# Binding a strand edge and its neighbouring helix on a META domain

An exposed strand edge poses a double problem: its backbone needs precisely placed hydrogen-bond partners, and the greasy and charged side chains around it each need suitable company. That is the situation on this META domain-containing protein from Delftia, approached here with a 90-residue minibinder. All structures and outcomes below come from computation, not from lab measurements.

Target sequence: MEHIASQSALPHQNKDAEYLSAYEWNLQQAFDAVGKEKTNWKTPDSPSIKLWFSKDGDFGTRICNFMKWKYEMDADGSLQIKPGIYTMAGCPEPLMELQKWASDLLSRKFHYTLTTAITNVPPHLQLRFADGSRWELKGEPTSKTK

Starting binder: GPSRPYVEIEVEVDDYNEIMNLIQEFARRKGVKDLILEMSEKIVEEGGRKVPVYHLKIYPAKPEGEEEILRELEELLRRFAEEQRRKRRR

The predicted pose of the binder on its target:
């Protein structure tokens, strides 16, 4: 019987964690648990939703407030999530709603599938959340990886 | 070195949604701009029982920021903690 390595404190040694850390991940599509596309985040005045990951086991985003969680990557393609550091700023109601929507999904265990870049095709990241919804994201190199 | 003012509270994990909603509504109502919330998990012992809690530490991002808002927040959180204690007693 094989044991799955339970040392999820090693995301910086995971090839996927290293790859993820080289890009900003821009949300392109979101779907709810029944497969219906969500467009609540696509208003002209809303900020782009971008995720970042670090090799040190942090990931985060900023919609109105900066939000950073801790993550540990398991061999089965799941991310175990722990709370971390947040800013507390009063936000306009639409941004608060958008931030709550994203935070509710990102703060719980989710699964990922990473498709690495090929010539003229940026990398793609799919996240599958605990409620059955999913996000499709496109990777763009950080400004320091040119 | 110099320290900065901060507010701390521990909440049982079951009170997480209520305390976070309270803090978020406070921040919106008061126009809070420069506060940071750090959250971590720990276990505390109550009457021989181990209780998981979240430890919250809230402080201004800049040394000279938002001290009056912190005092108001501390009072709000203290009242919350007292109310939760009352609800758990018979």
């Amino acid at each position: 019987m094989e044991h799955i390595a339970s040392q999820s404190a090693l995301p910086h040694q995971n090839k996927d964690a290293e790859y993820l850390s080289a890009y900003e991940w821009n949300l392109q599509q979101a779907f709810d648990a029944v497969g219906k596309e969500k467009t609540n985040w696509k208003t002209p005045d809303s900020p782009s939703i971008k995720l970042w990951f670090s090799k040190d086991g942090d990931f985060g985003t900023r919609i109105c407030n900066f939000m950073k969680w801790k993550y540990e990557m398991d061999a089965d393609g799941s991310l175990q999530i722990k709370p971390g550091i947040y800013t507390m700023a009063g936000c306009p109601e639409p941004l608060m709603e958008l931030q709550k929507w994203a935070s509710d999904l990102l703060s719980r265990k989710f699964h990922y599938t990473l498709t690495t870049a090929i010539t003229n095709v940026p990398p793609h990241l799919q996240l599958r959340f605990a409620d059955g919804s999913r996000w499709e994201l496109k990777g763009e190199p950080t400004s320091k990886t040119k | 070195g110099p320290s900065r003012p901060y507010v701390e509270i521990e909440v049982e994990v079951d009170d997480y949604n209520e305390i976070m909603n309270l803090i978020q509504e406070f921040a919106r109502r008061k126009g809070v701009k420069d506060l940071i919330l750090e959250m971590s998990e720990k276990i505390v012992e109550e009457g021989g029982r181990k209780v998981p809690v979240y430890h919250l530490k809230i402080y201004p991002a800049k040394p000279e920021g938002e001290e009056e808002i912190l005092r108001e927040l501390e009072e709000l959180l203290r009242r919350f903690a007292e109310e939760q204690r009352r609800k758990r007693r018979r």

At the start, Leu35, Leu37 and Met39 on the binder's second strand form backbone hydrogen bonds with target Met88, Tyr86 and Gly84, respectively. The binder's first helix sets Ile23 against target Met88 and Gln24 against target Met96, while its Arg28 forms a salt bridge with target Glu93. Each variant is made from, and compared with, the current lead, initially this starting design.

## The paired strand and the loop before it

If the binder takes on L35M and I36D, its engagement with the target will likely be severely impaired. In the lead, Leu35 pairs with target Met88, and Ile36 grazes target Ile85, Tyr86 and Thr87. The variant cannot be placed reliably. Aspartate is a poor strand former and may unsettle the pairing, but the two effects cannot be separated.

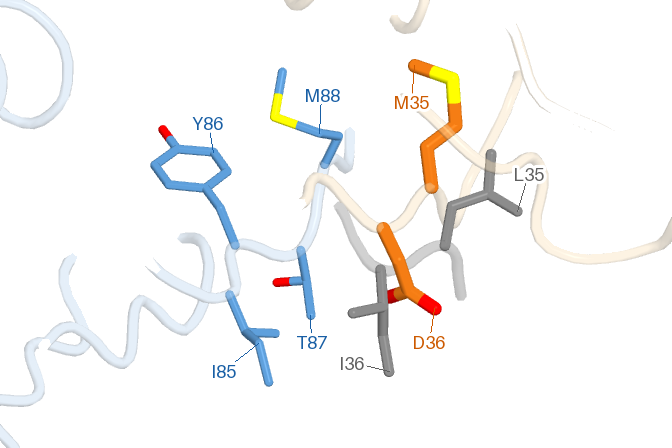
L35M and I36D beside target Ile85 through Met88, with old side chains gray, new ones orange and target residues blue. These views use one predicted model apiece and draw its polar contacts as dashes; the description keeps to bonds found in a majority of the models.

What L37W does, basically, is sharply reduce predicted binding. Binder Leu37 bonds to the backbone of target Tyr86 and nestles against target Tyr86 and Met88. With tryptophan, no dependable bound arrangement emerges. Hydrophobicity alone seems insufficient here, and the indole probably cannot fit a space that suits leucine.

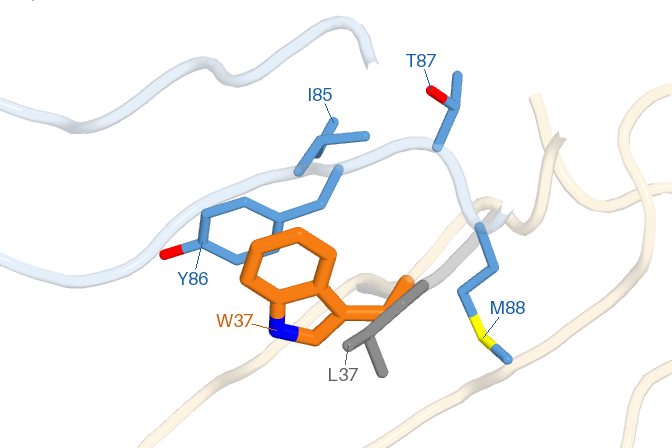
L37W, laid onto the lead's pose, near target Tyr86 and Met88.

From what the model says, V32Q likely diminishes binding a great deal. In the binder's loop, Val32 rests on target Met88 and makes a backbone hydrogen bond with target Gly90, whereas glutamine holds no lasting contact. Binder Glu38 and Ile58 also lose their packing, although Met20 gains target Met88 and Met39 gains target Tyr86. A longer, polar side chain may keep this loop from seating.

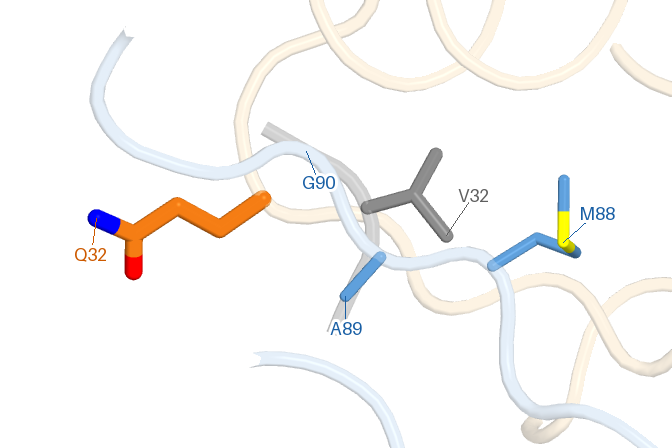
V32Q beside target Met88, Ala89 and Gly90.

Following R28D, L37M and M39V, predicted binding is greatly reduced. The original residues supply the salt bridge to target Glu93 and the strand contacts with target Pro83, Gly84, Tyr86 and Met88. The variant's placement is uncertain. Aspartate could repel the glutamate, but reshaping two strand side chains could matter as much.

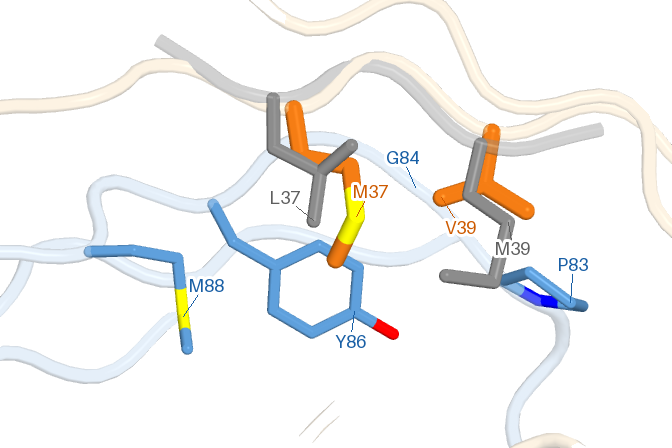
L37M and M39V with target Pro83, Gly84, Tyr86 and Met88.

## The binder's helices and the rim of the interface

With E75K and L76V, the binder's engagement will likely be enhanced, and this variant becomes the current lead. Both positions lie in the binder's second helix, and neither has a persistent target contact before or after. Elsewhere, binder Ile36 now settles against target Thr87. The benefit may be indirect, since contacts at the replaced positions do not explain it.

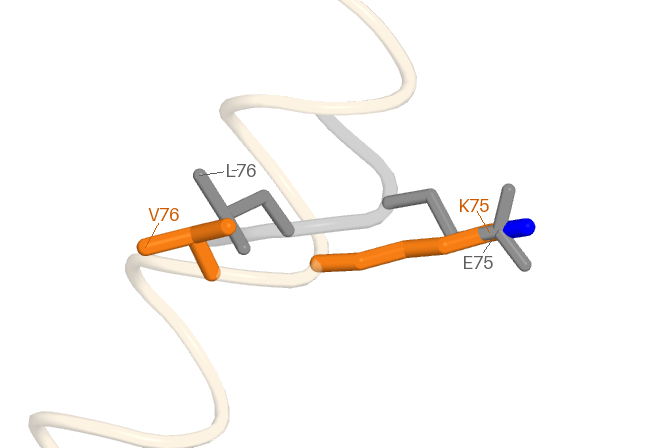
E75K and L76V, with no target residue close enough to draw.

What A27G and L35I do is cut predicted binding steeply. Binder Ile35 keeps leucine's backbone bond and packing with target Met88, and Gly27 loses only a faint touch on target Ala89. Such small differences hardly account for the result. Glycine may loosen the first helix, or isoleucine's branch near the backbone may fit less comfortably.

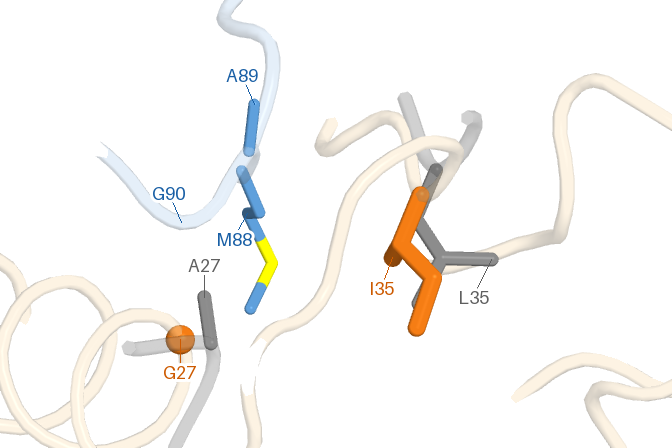
L35I and A27G near target Met88, Ala89 and Gly90.

According to the model, E25M, A27P and R28E likely weaken binding drastically. In the lead's first helix, Glu25 and Ala27 only skim the target, while Arg28 pairs with target Glu93 and lies against target Met96. No convincing complex is found for the variant. Proline could break the helix, and Glu28 would put like charges together.

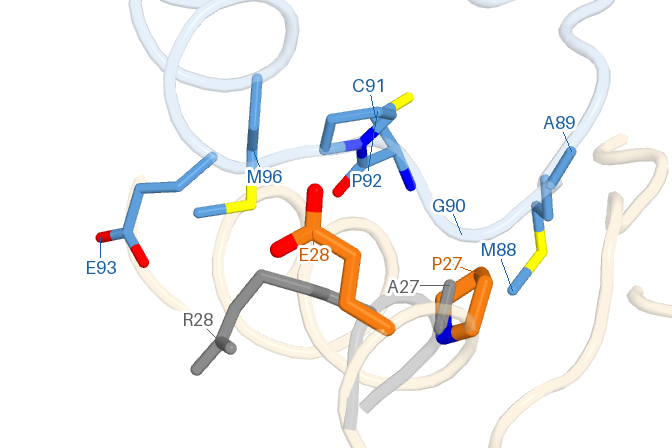
R28E and A27P, laid onto the lead's pose, near target Met88, Glu93 and Met96.

Following A61L, predicted binding is essentially unaltered, and the replacement is not kept. This binder loop position has no sustained contact with the target as either alanine or leucine, so the extra hydrocarbon presumably has nothing to bury itself against.

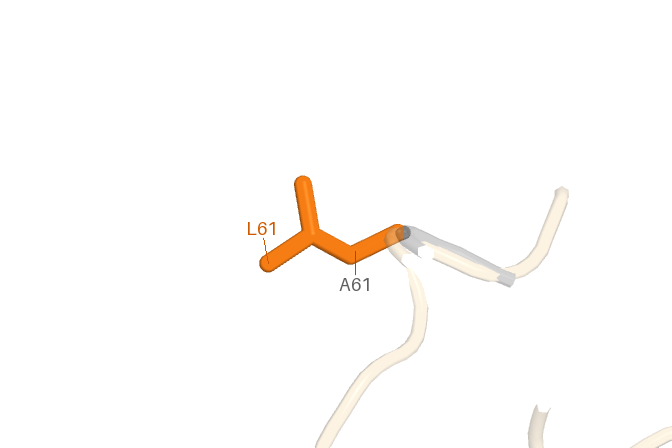
A61L, with no target residue near enough to show.

If the binder takes on R28M and Y54W, its engagement is expected to be much poorer. Binder Met28 still leans on target Met96, and Trp54, on the third strand, meets target Pro83 just as tyrosine does. What disappears is the salt bridge to target Glu93. That points to the charge as valuable, though the larger ring may carry its own cost.

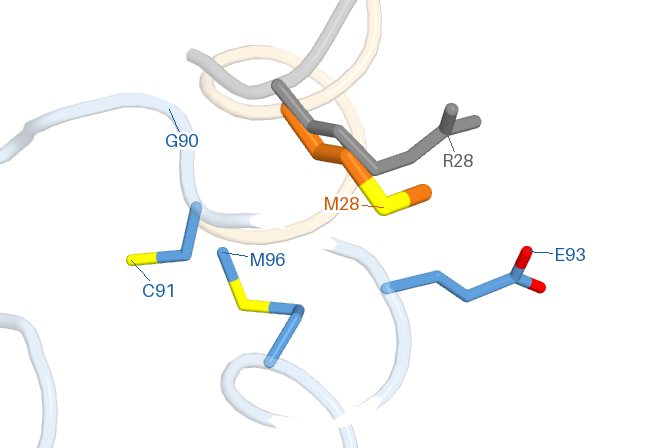
R28M with target Gly90, Cys91, Glu93 and Met96.

## The middle of the strand pairing

The combined effect of Y16W, K33E and I36V is a large drop in modelled binding. In the lead, helix residue Tyr16 brushes target Trp69, Tyr86 and Ser107, loop residue Lys33 brushes target Met88 and Ala89, and Ile36 sits against target Thr87. The variant has no trustworthy placement, and these modest contacts single out no cause.

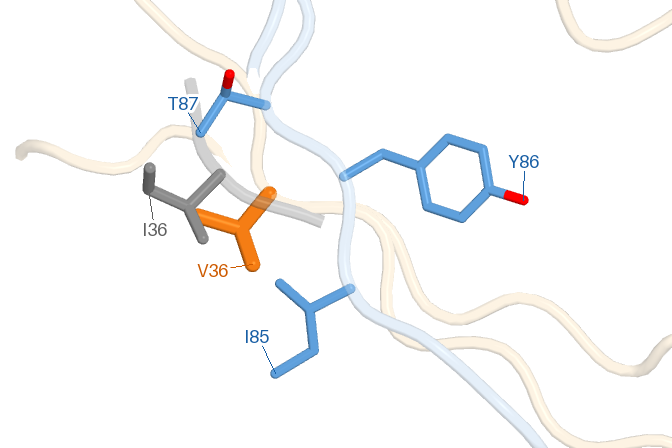
I36V beside target Ile85, Tyr86 and Thr87.

From what the model says, I36A and L37V likely diminish binding severely. Together, binder Ile36 and Leu37 cover target Tyr86, Thr87 and Met88, spanning both faces of the strand. With both shortened, the binder finds no clear position, plausibly because too little nonpolar surface remains around the backbone hydrogen bonds.

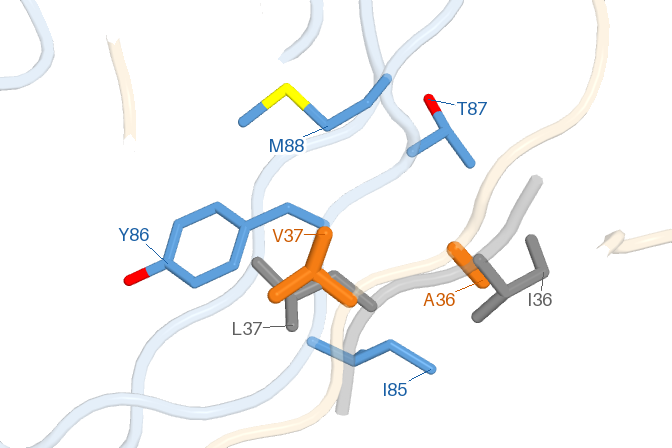
L37V and I36A with target Ile85 through Met88.

Following E38S and L73F, predicted binding is reduced. Binder Glu38 lies along target Ile85, while serine only just reaches it and target Gly84. In the binder's second helix, Phe73 turns a marginal contact with target Met88 into real packing, yet the pair still loses ground. Glutamate's methylene groups may be useful cover for the target's isoleucine.

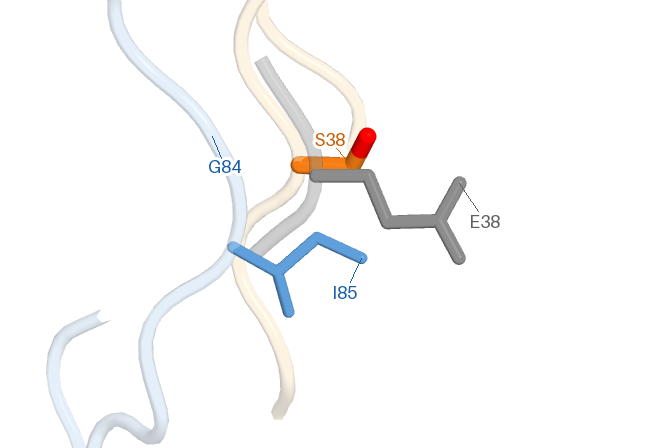
E38S beside target Gly84 and Ile85.

If the binder takes on I36F and L37Q, its engagement will likely suffer badly. The lead's packing on target Tyr86, Thr87 and Met88 gives way to an unresolved complex. Glutamine would bring an amide into leucine's nonpolar surroundings, although the bulky phenylalanine may contribute too.

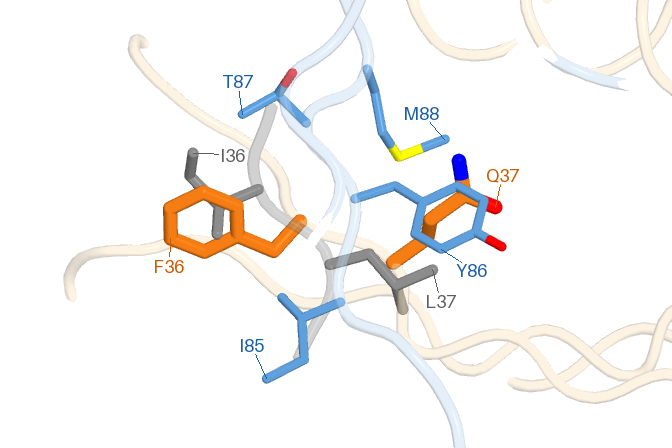
L37Q and I36F near target Tyr86, Thr87 and Met88.

What L37S does by itself is lower predicted binding dramatically. Small, polar serine is unlikely to reproduce leucine's contact with target Tyr86 and Met88, and the model cannot settle on a bound position. Taken with L37W, this suggests that the spot selects for a nonpolar side chain of a particular size and shape.

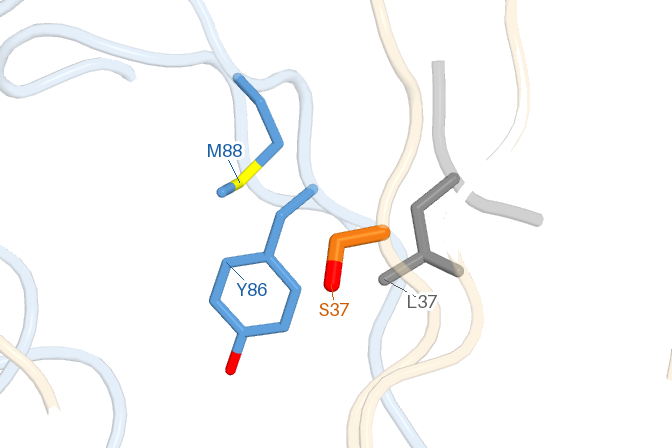
L37S with target Tyr86 and Met88.

The model indicates that I23E, L35V and L37I likely diminish binding by a wide margin. All three original binder residues press on target Met88, and the variant cannot be docked with any certainty. A carboxylate beside that methionine is probably costly, so this says little about isoleucine alone at position 37.

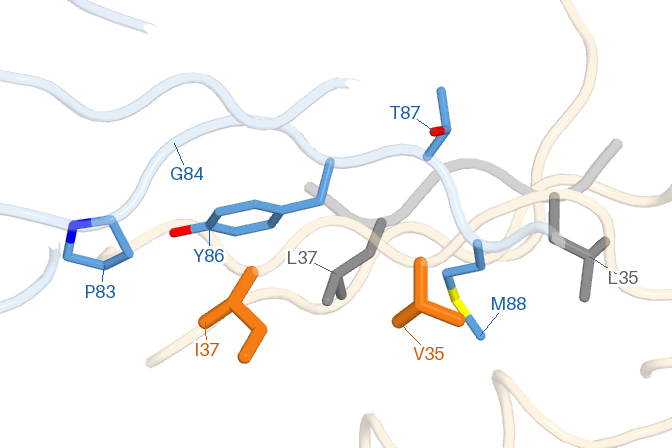
L37I and L35V, laid onto the lead's pose, near target Tyr86, Thr87 and Met88.

Following L37Y, E38Y and M39S, computed binding falls heavily. In the lead, this stretch of the binder runs along target Pro83 through Tyr86 and reaches target Met88. The variant yields no credible complex. Two large rings and a shortened neighbour may spoil the side-chain fit that supports the pairing.

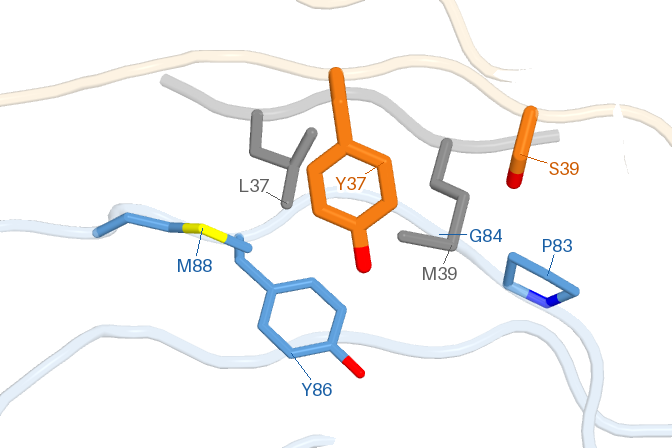
L37Y and M39S with target Pro83, Gly84, Tyr86 and Met88.

## Where the first helix meets the target's helix and strand

If the binder takes on N21W, E25L and V32A, its engagement will likely be enhanced, and all three carry into the current lead. Where binder Asn21 and Glu25 make only glancing contact, Trp21 lies across target Met96 and Lys100, and Leu25 meets target Met96. Binder Ala32 retains the backbone bond to target Gly90, which glutamine loses, suggesting that a small nonpolar residue suffices.

Binder Arg28 also gains a hydrogen bond to the backbone of target Cys91, and Met39 gains target Tyr86, while Ile36 eases off target Thr87. Better cover of the target helix's nonpolar surface is a reasonable explanation, but no replacement is tested alone.

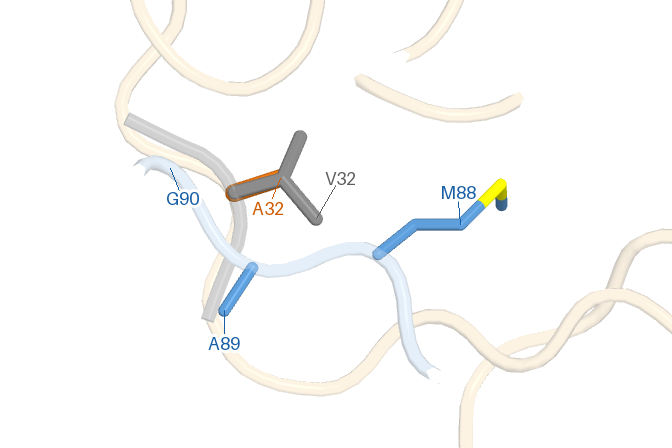
V32A beside target Met88, Ala89 and Gly90.

What M20W does, basically, is boost predicted binding, so it joins the current lead. Binder Met20 rests only on target Tyr86. Tryptophan keeps that contact and adds target Met67, Met88, Gln99, Lys100 and Ser103, its broad ring apparently filling the space between the target's sheet and helix.

Nearby, binder Tyr16 now packs against target Trp69 and Pro83 and bonds to the backbone of target Ser107. Binder Leu25 and Ile58 lose their packing on target Met96 and Met88, respectively. As the only replacement, M20W earns the credit for the net gain.

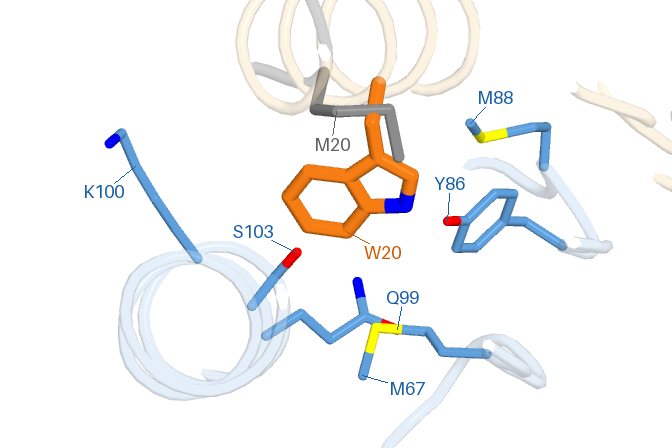
M20W among target Met67, Tyr86, Met88, Gln99, Lys100 and Ser103.

From what the model says, W21Q, I36L and L37M likely diminish binding greatly. The binder shifts on the target, and Gln21 trades tryptophan's packing for a hydrogen bond to target Glu93. Binder Met37 keeps the backbone bond and the contact with target Met88, but no longer packs against target Tyr86. Binder Tyr16 loses its hold on target Trp69, Pro83 and Ser107.

New contacts, including binder Leu36 on target Ile85 and Thr87 and binder Trp20 on target Met96, fail to compensate. The lost packing around the aromatic rings is a plausible cause.

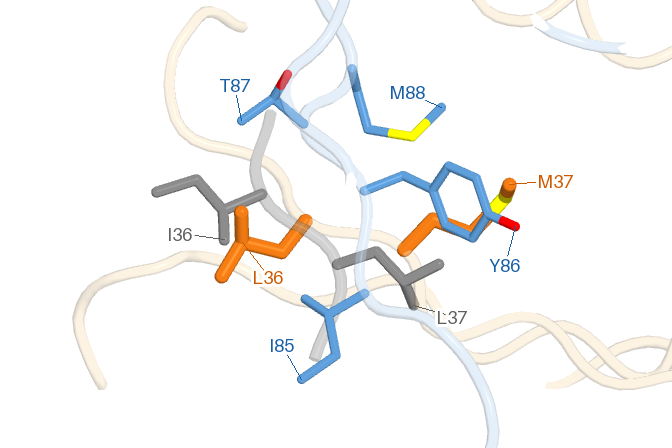
L37M and I36L with target Ile85 through Met88.

## The whole interface

The best design carries M20W, N21W, E25L, V32A, E75K and L76V. It is predicted to bind far better than the start, and its interface is modelled with confidence.

Final binder: GPSRPYVEIEVEVDDYNEIWWLIQLFARRKGAKDLILEMSEKIVEEGGRKVPVYHLKIYPAKPEGEEEILRELEKVLRRFAEEQRRKRRR

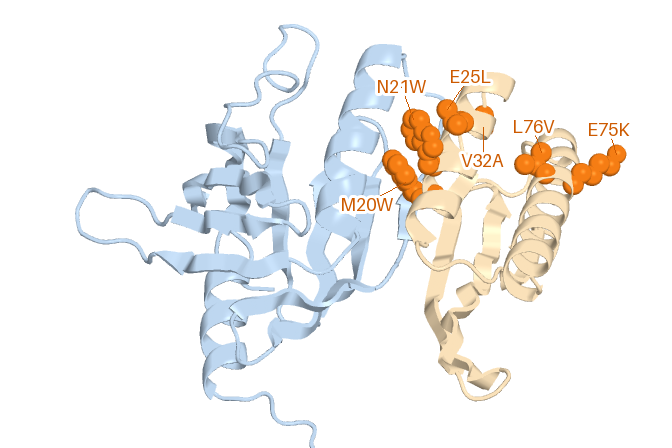
The final complex, with the target pale blue, the binder pale orange and side chains that differ from the start as orange spheres.

The predictions favor a binder strand that pairs with target Gly84, Tyr86 and Met88 through Met39, Leu37 and Leu35, with binder Ile23 helping to enclose target Met88. Leucine at 37 has the strongest support: every variant that replaces it fares far worse, though only tryptophan and serine are tried alone. Further along, the best design keeps Glu38 against target Ile85, Glu41 paired with target Lys82, and Tyr54 on target Pro83.

On the binder's first helix, the predictions favor tryptophan at 20, between the target's sheet and helix. With less direct evidence, they favor an aromatic at 21 over target Met96 and Lys100, and arginine at 28 facing target Glu93. Hydrogen bonds surround this packing, from binder Tyr16 to target Ser107, binder Asn17 to target Ser103 and Asp104, and binder Gln24 to target Asn65. Binder position 32 appears to suit a small nonpolar residue that lets the backbone reach target Gly90.

The models argue against glutamine at binder position 32 and against resizing Leu37 or making it polar. Judging only from combined replacements, it also looks best to avoid glycine or proline at 27, acidic residues at 23, 28 or 36, and any loss of the positive charge facing target Glu93.